Client: Which surface of the target does this binder cover? The target is a Ty3 transposon capsid-like protein domain-containing protein from Rhododendron griersonianum, and the binder is a 94-residue minibinder.

Target: MQNLYKNLHNLKQVGSVDEYTEAFHQLVARVDLNESEDQMIARYISGLTITIQDALAMQTLWTVSEAYNRALVAEKQEKRKFF

Starting binder: SEKEEELYHAVLQLGFAAQELKRKIRRMIKNPEEVTEEDLEFVRKSFEKLEKEYEELKKAAGNNKRIKKLLEYNKIVIDRVKKLLKELEELKAQ

Predicted structure:
Amino acid sequence: MQNLYKNLHNLKQVGSVDEYTEAFHQLVARVDLNESEDQMIARYISGLTITIQDALAMQTLWTVSEAYNRALVAEKQEKRKFF
Amino acid sequence: SEKEEELYHAVLQLGFAAQELKRKIRRMIKNPEEVTEEDLEFVRKSFEKLEKEYEELKKAAGNNKRIKKLLEYNKIVIDRVKKLLKELEELKAQ
């Protein structure tokens, strides 16, 4: 339990949004945090890359699912700029 | 493939939906006096939808080990939602 909590706290995006989200999903299911949706949104976003966090900064998000969808959009737009 | 990617996305979304319902029911248990019969019916229907979608995605997953593993985590959360819904219904029945 303590190691799982540390893993969740330290989880950072090193690859794709989907890879990060899969790891987040598994850890949150196992840790079973008793947090609000707003707290979980903040936790999810804090592990994304800074570029994606900045892209989401001014958006109103009601659920973690929305944060995920917006992160995917931001990731796709970032890739377009480098091609 | 596009079908496998759509399945992967649907499985992640199921997990998010299960966690959202879990958090909603926990709030209701903390403030049961604020929970209406309409609220109860909404969460009952939402849970039934979660279970139905879980079974559909389980069938669609077939032998895909990555997707099946994610569904196992979804099942853990769905089972928690089931227990919480029972607790809420017992609390409101008093």

Consultant: The binder's first and third helices cover a largely helical patch, comprising target residues Asp18 to Met40 and a stretch around Tyr68. Every structure and binding outcome here is computed, not measured.

Client: The first mutant has p.Glu5Tyr and p.Leu70Ile. Binder Glu5 has no lasting contact, and Leu70 rests on target Glu22.

Consultant: The modelled interaction gets stronger, making this the running best. Tyr5 packs against and hydrogen-bonds to target Asp18, while Ile70 still meets Glu22. Trading an acid for a ring near an acidic patch plausibly helps, though neither substitution is tested alone.

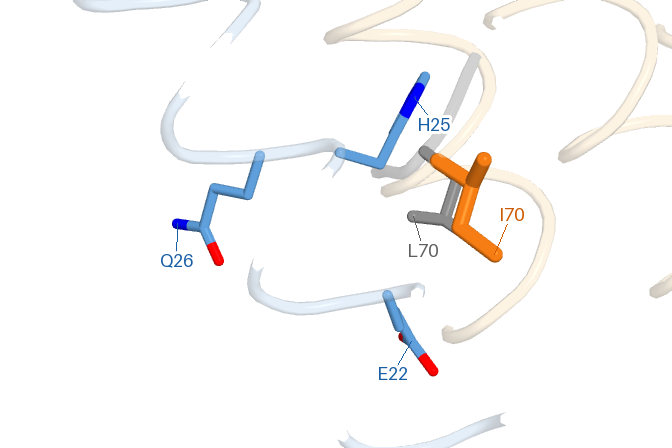
Binder p.Leu70Ile beside target Glu22, His25 and Gln26, with the old side chain gray, the new one orange and target residues blue. These views use one predicted model apiece and draw its polar contacts as dashes; the text counts only contacts that most of the models share.

Client: What about p.His9Arg with p.Tyr73Val? His9 touches target Tyr68 and Asn69; Tyr73, in the third helix, covers target Gln26, Ala29 and Arg30.

Consultant: The pair is predicted to be harmless, without a gain, so the running best stands. Arg9 keeps a hydrogen bond to Asn69, and Val73 meets target His25 and Gln26. The large ring seems dispensable here.

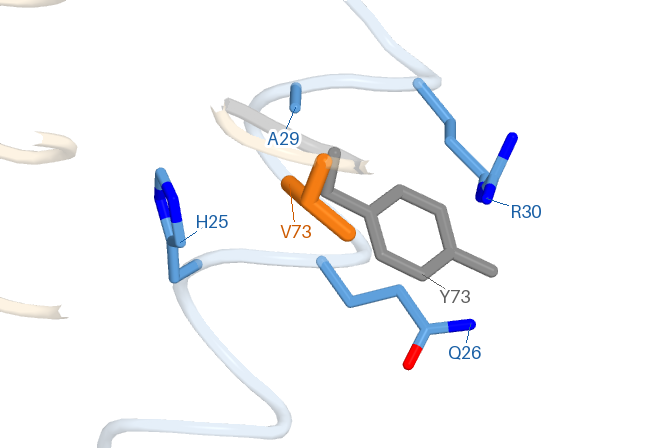
Binder p.Tyr73Val with target His25, Gln26, Ala29 and Arg30.

Client: Next are p.Arg66His and p.Ile70His. Both old residues touch target Glu22, the arginine through a salt bridge.

Consultant: Computed binding stays about level, and neither is kept. His66 hydrogen-bonds to Glu22 and His70 to target His25, perhaps making up for the lost bridge.

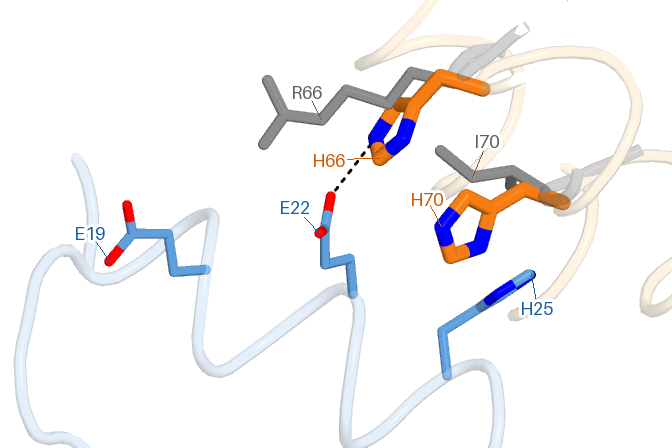
Binder p.Arg66His and p.Ile70His near target Glu19, Glu22 and His25.

Client: And p.Lys22Gly with p.Arg23Val? These first-helix residues form salt bridges with target Asp32 and Glu37, respectively.

Consultant: Computed binding goes down. Gly22 has no stable partner, and Val23 only packs against target Ser36 and Glu37. Losing both charge pairs is the likely cost, and glycine may also loosen the helix.

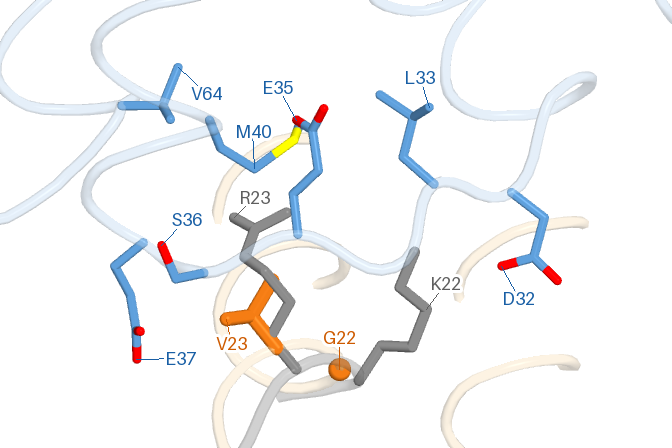
Binder p.Lys22Gly and p.Arg23Val with target Asp32, Ser36, Glu37 and Met40.

Client: How about p.Tyr5Phe and p.Phe16His? Tyr5 bonds to target Asp18, and Phe16 sits among target Thr21, Val64, Ser65 and Tyr68.

Consultant: The modelled interaction gets much weaker. Lacking the hydroxyl, Phe5 only grazes Asp18, while His16 gives up Thr21 and Val64. A polar ring probably suits this fairly nonpolar spot poorly, but either change could contribute.

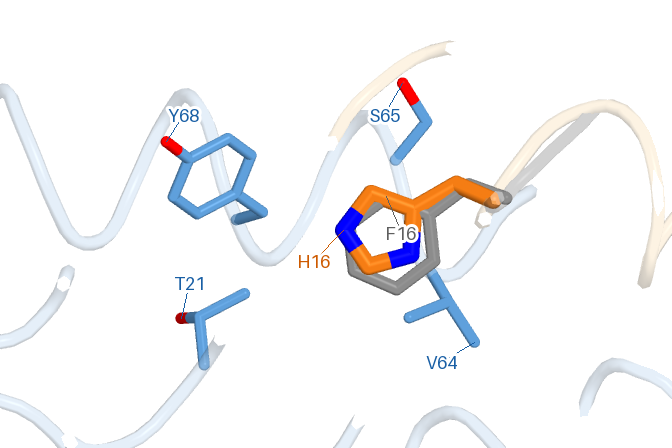
Binder p.Phe16His among target Thr21, Val64, Ser65 and Tyr68.

Client: Now take p.Arg26Leu with p.Ile70His. Arg26 pairs with target Asp32, and Ile70 lies against target Glu22.

Consultant: This combination is predicted to be very harmful. Leu26 merely brushes target Asn34, and His70 packs on target Glu22 and Gln26. Since His70 is tolerated alongside His66, suspicion falls on the broken salt bridge.

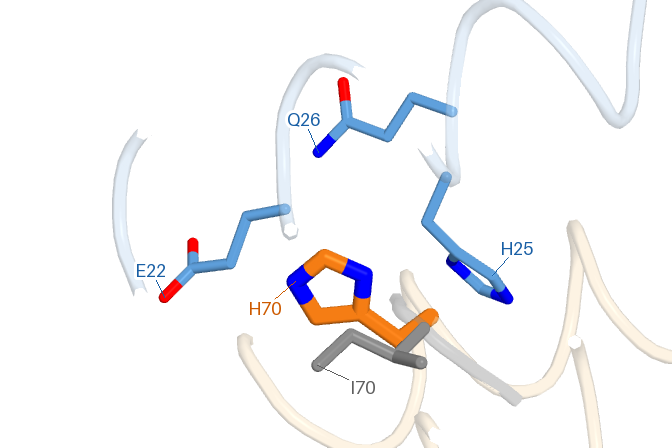
Binder p.Ile70His next to target Glu22, His25 and Gln26.

Client: Another mutant combines p.His9Arg, p.Gln19His and p.Lys22Ala. His9 meets target Tyr68 and Asn69, Gln19 skims target Val28 and Ala29, and Lys22 pairs with target Asp32.

Consultant: Down goes computed binding. His19 gains a hydrogen bond to target His25, but Arg9 touches only target Leu72 and Ala22 has no partner. The missing lysine, a feature shared with the Gly22 mutant, may be responsible.

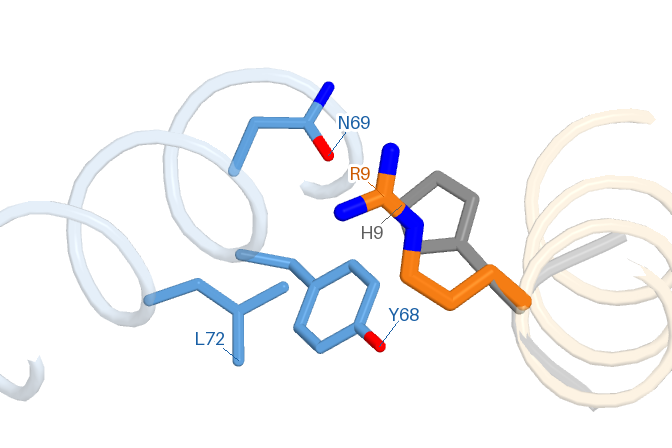
Binder p.His9Arg beside target Tyr68, Asn69 and Leu72.

Client: What of p.Phe16Thr and p.Glu20Ala? Phe16 occupies the spot beside target Tyr68; Glu20 touches target Thr63, close to the like charge of target Glu37.

Consultant: The modelled interaction gets weaker. Thr16 reaches only target Val64 and Ser65, and Ala20 makes almost no contact. Threonine is probably too small, and any relief of charge repulsion fails to compensate.

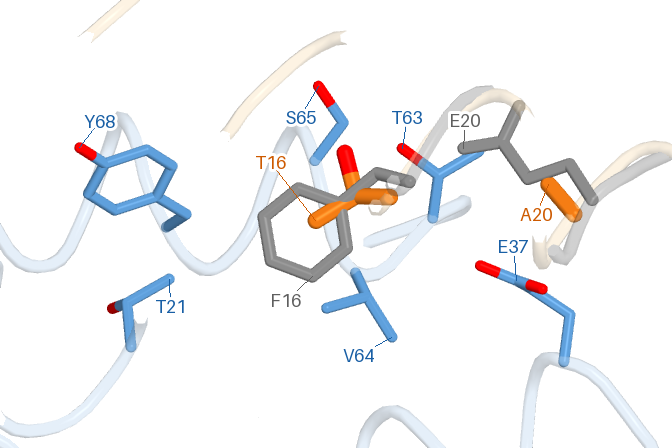
Binder p.Phe16Thr and p.Glu20Ala with target Thr21, Glu37, Val64 and Tyr68.

Client: Consider p.Arg26Gly and p.Ile70Val, at the positions facing target Asp32 and Glu22, respectively.

Consultant: Together they are predicted to be harmful. Val70 still packs on Glu22, whereas Gly26 loses contact, which again points to the Asp32 salt bridge.

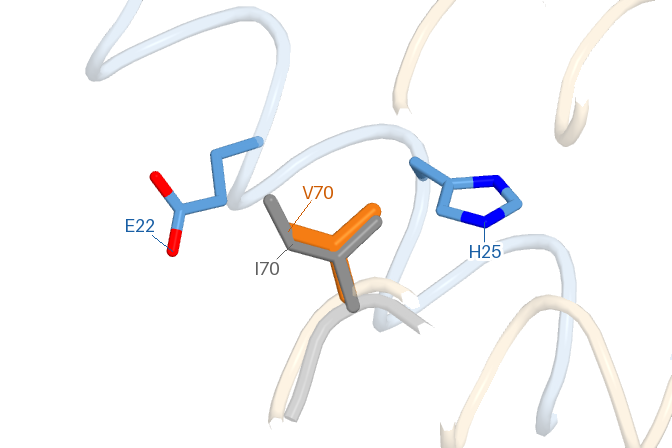
Binder p.Ile70Val near target Glu22 and His25.

Client: What happens with p.Gln13Asn, p.Phe16Leu and p.Gln19His? Gln13 hydrogen-bonds to target Ser65 and Asn69, Phe16 packs beside target Tyr68, and Gln19 hardly reaches the target.

Consultant: Computed binding goes up, and all three enter the running best. Asn13 keeps the Asn69 bond and packs on Tyr68. Leu16 retains all four of phenylalanine's partners, so aromaticity appears unnecessary. His19 hydrogen-bonds to target His25 and packs against Val28 and Ala29. Filling that underused site may help, but His19 also appears in a mutant with weaker predicted binding, so it cannot take sole credit.

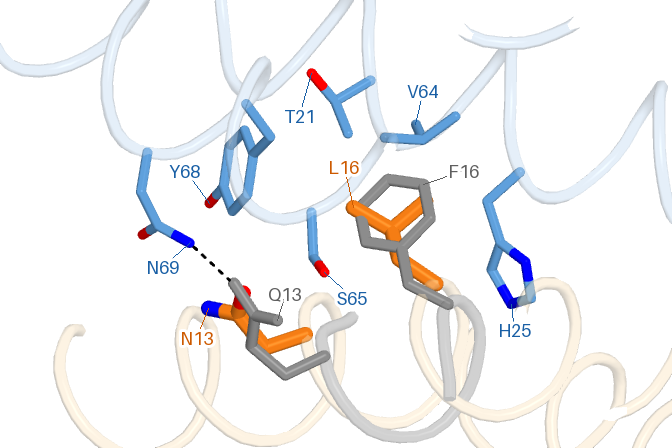
Binder p.Gln13Asn and p.Phe16Leu with target Thr21, Val64, Ser65, Tyr68 and Asn69.

Client: From there, what about p.Leu16His and p.Lys69Pro? Leu16 contacts target Thr21, Val64, Ser65 and Tyr68, while binder Lys69 grazes target Gln26.

Consultant: Computed binding goes down sharply. His16 bonds to target His25 but again abandons Thr21 and Val64. Pro69 makes no lasting contact and may distort the third helix, so the blame cannot be divided.

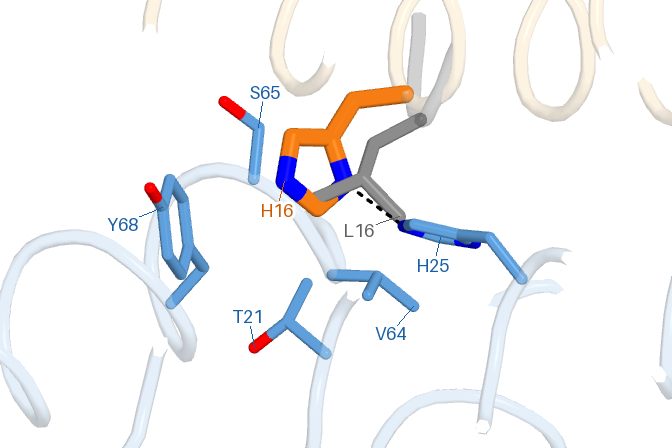
Binder p.Leu16His among target Thr21, His25, Val64, Ser65 and Tyr68.

Client: Then come p.Leu12Ile, p.His19Tyr and p.Arg66Met. Leu12 touches target Thr21, Glu22, His25 and Tyr68; His19 bonds to His25, and Arg66 pairs with Glu22.

Consultant: The modelled interaction gets far weaker. Ile12 keeps only Thr21 and Tyr68, Tyr19 shifts toward target Leu33 and Met40, and Met66 scarcely meets Glu22. All three loosen their hold on Glu22 or His25, and the losses probably add up.

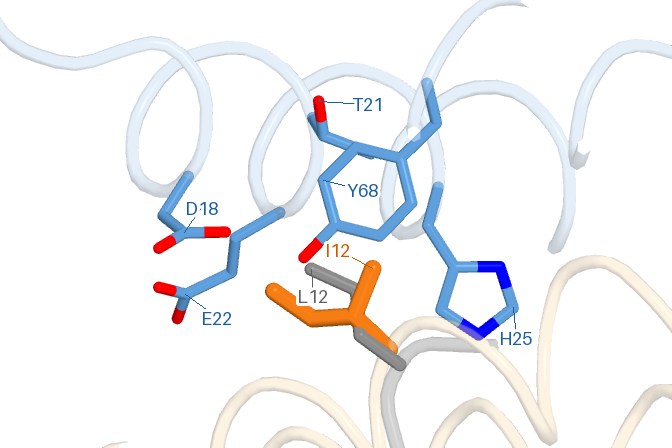
Binder p.Leu12Ile with target Thr21, Glu22, His25 and Tyr68.

Client: And p.Glu20Ser with p.Tyr73Trp? Glu20 now bonds to target Ser65 while sitting against target Glu37, and Tyr73 covers target His25, Gln26, Ala29 and Arg30.

Consultant: Computed binding is essentially unchanged, so neither carries forward. Ser20 hydrogen-bonds to Glu37, apparently trading one polar contact for another. Trp73 covers the same residues as tyrosine, so extra bulk seems to add little.

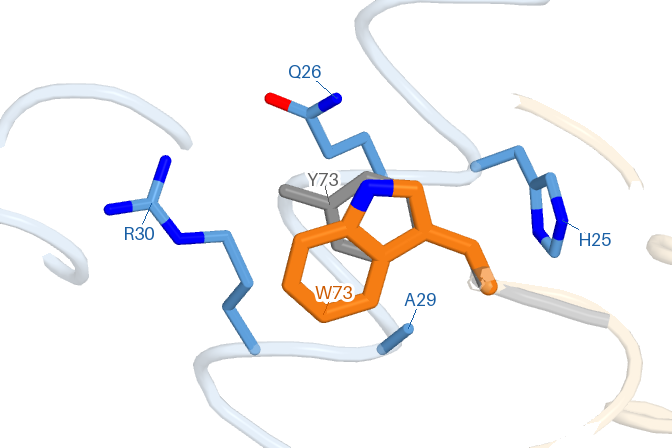
Binder p.Tyr73Trp over target His25, Gln26, Ala29 and Arg30.

Client: How do p.Asn13Tyr, p.Glu20Asp and p.Ile70Ala fare? Their old residues contact target Asn69, Ser65 and Glu22, respectively.

Consultant: The trio is predicted to be harmful. Asp20 still bonds to Ser65, but Tyr13 packs without a hydrogen bond and Ala70 leaves Glu22. Binder Tyr5 also loses target Asp18. Any of these losses could explain it.

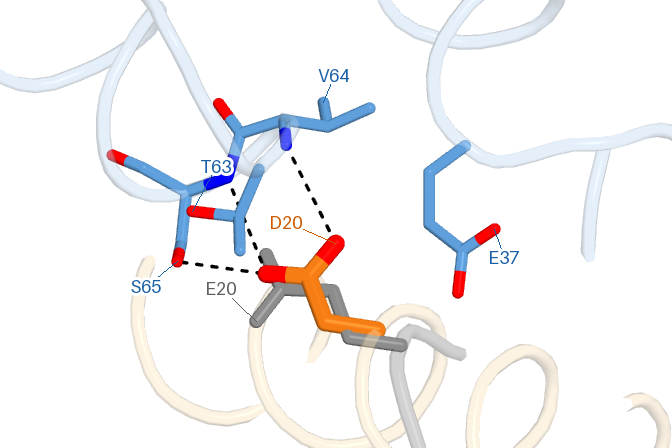
Binder p.Glu20Asp near target Glu37, Thr63, Val64 and Ser65.

Client: What about p.Arg26Lys and p.Arg80Lys? Both arginines form salt bridges with target Asp32.

Consultant: They are predicted to be harmless, though no improvement, and are not kept. Lys26 preserves its bridge, while Lys80 retains only a bond to the target's Ala29 backbone. Positive charge, more than arginine itself, appears to matter at binder position 26.

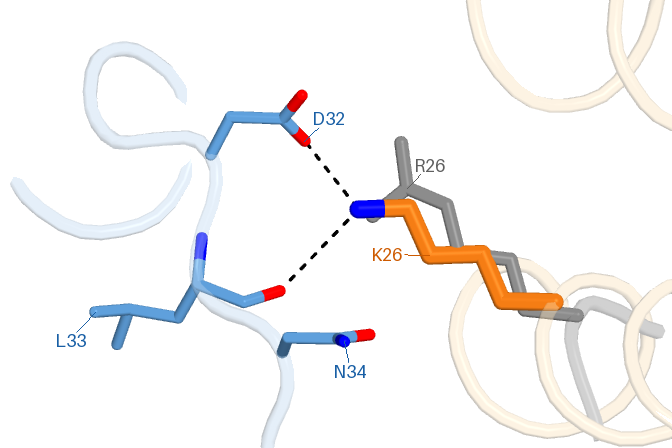
Binder p.Arg26Lys beside target Asp32, Leu33 and Asn34.

Client: And p.His9Val with p.Leu12Arg? His9 touches target Tyr68 and Asn69, and Leu12 nestles among target Thr21, Glu22, His25 and Tyr68.

Consultant: The modelled interaction gets much weaker. Val9 loses the Asn69 bond. Arg12 forms salt bridges with target Asp18 and Glu22, yet binder Tyr5 and Tyr8 lose contacts with Asp18. The new charge pairs may come at the expense of a snug fit.

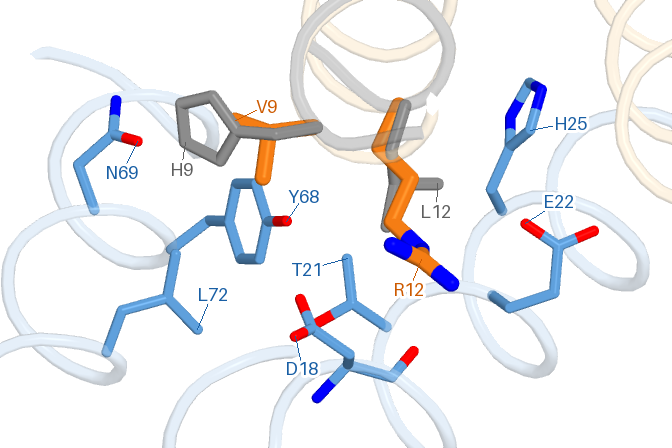
Binder p.His9Val and p.Leu12Arg with target Asp18, Glu22, Tyr68 and Asn69.

Client: Which design is best overall?

Consultant: The one carrying p.Glu5Tyr, p.Gln13Asn, p.Phe16Leu, p.Gln19His and p.Leu70Ile. Its modelled interaction is much stronger than the starting binder's, and its interface is predicted with confidence.

Final binder: SEKEYELYHAVLNLGLAAHELKRKIRRMIKNPEEVTEEDLEFVRKSFEKLEKEYEELKKAAGNNKRIKKILEYNKIVIDRVKKLLKELEELKAQ

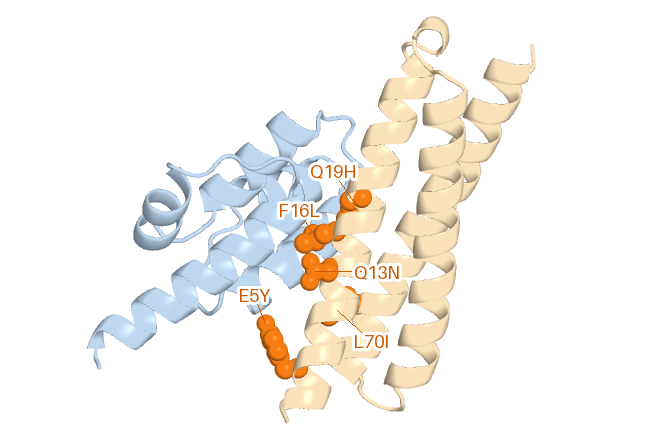
The whole final complex, with the target pale blue, the binder pale orange and side chains that differ from the start as orange spheres.

Client: So what does this target want from a binder?

Consultant: The predictions favor leucines at binder positions 12 and 16, packed around target Thr21 and Tyr68. Around them they favor hydrogen-bonding side chains: Tyr5 toward target Asp18, His9 and Asn13 toward target Asn69, and His19 toward target His25. Positive charges belong at binder positions 22, 23 and 26, facing target Asp32 and Glu37, while positions 20 and 73 look more forgiving.

They disfavor removing those charges, histidine or threonine at 16, isoleucine or arginine at 12, and probably proline within a helix. Since every mutant combines substitutions, each single preference remains an inference.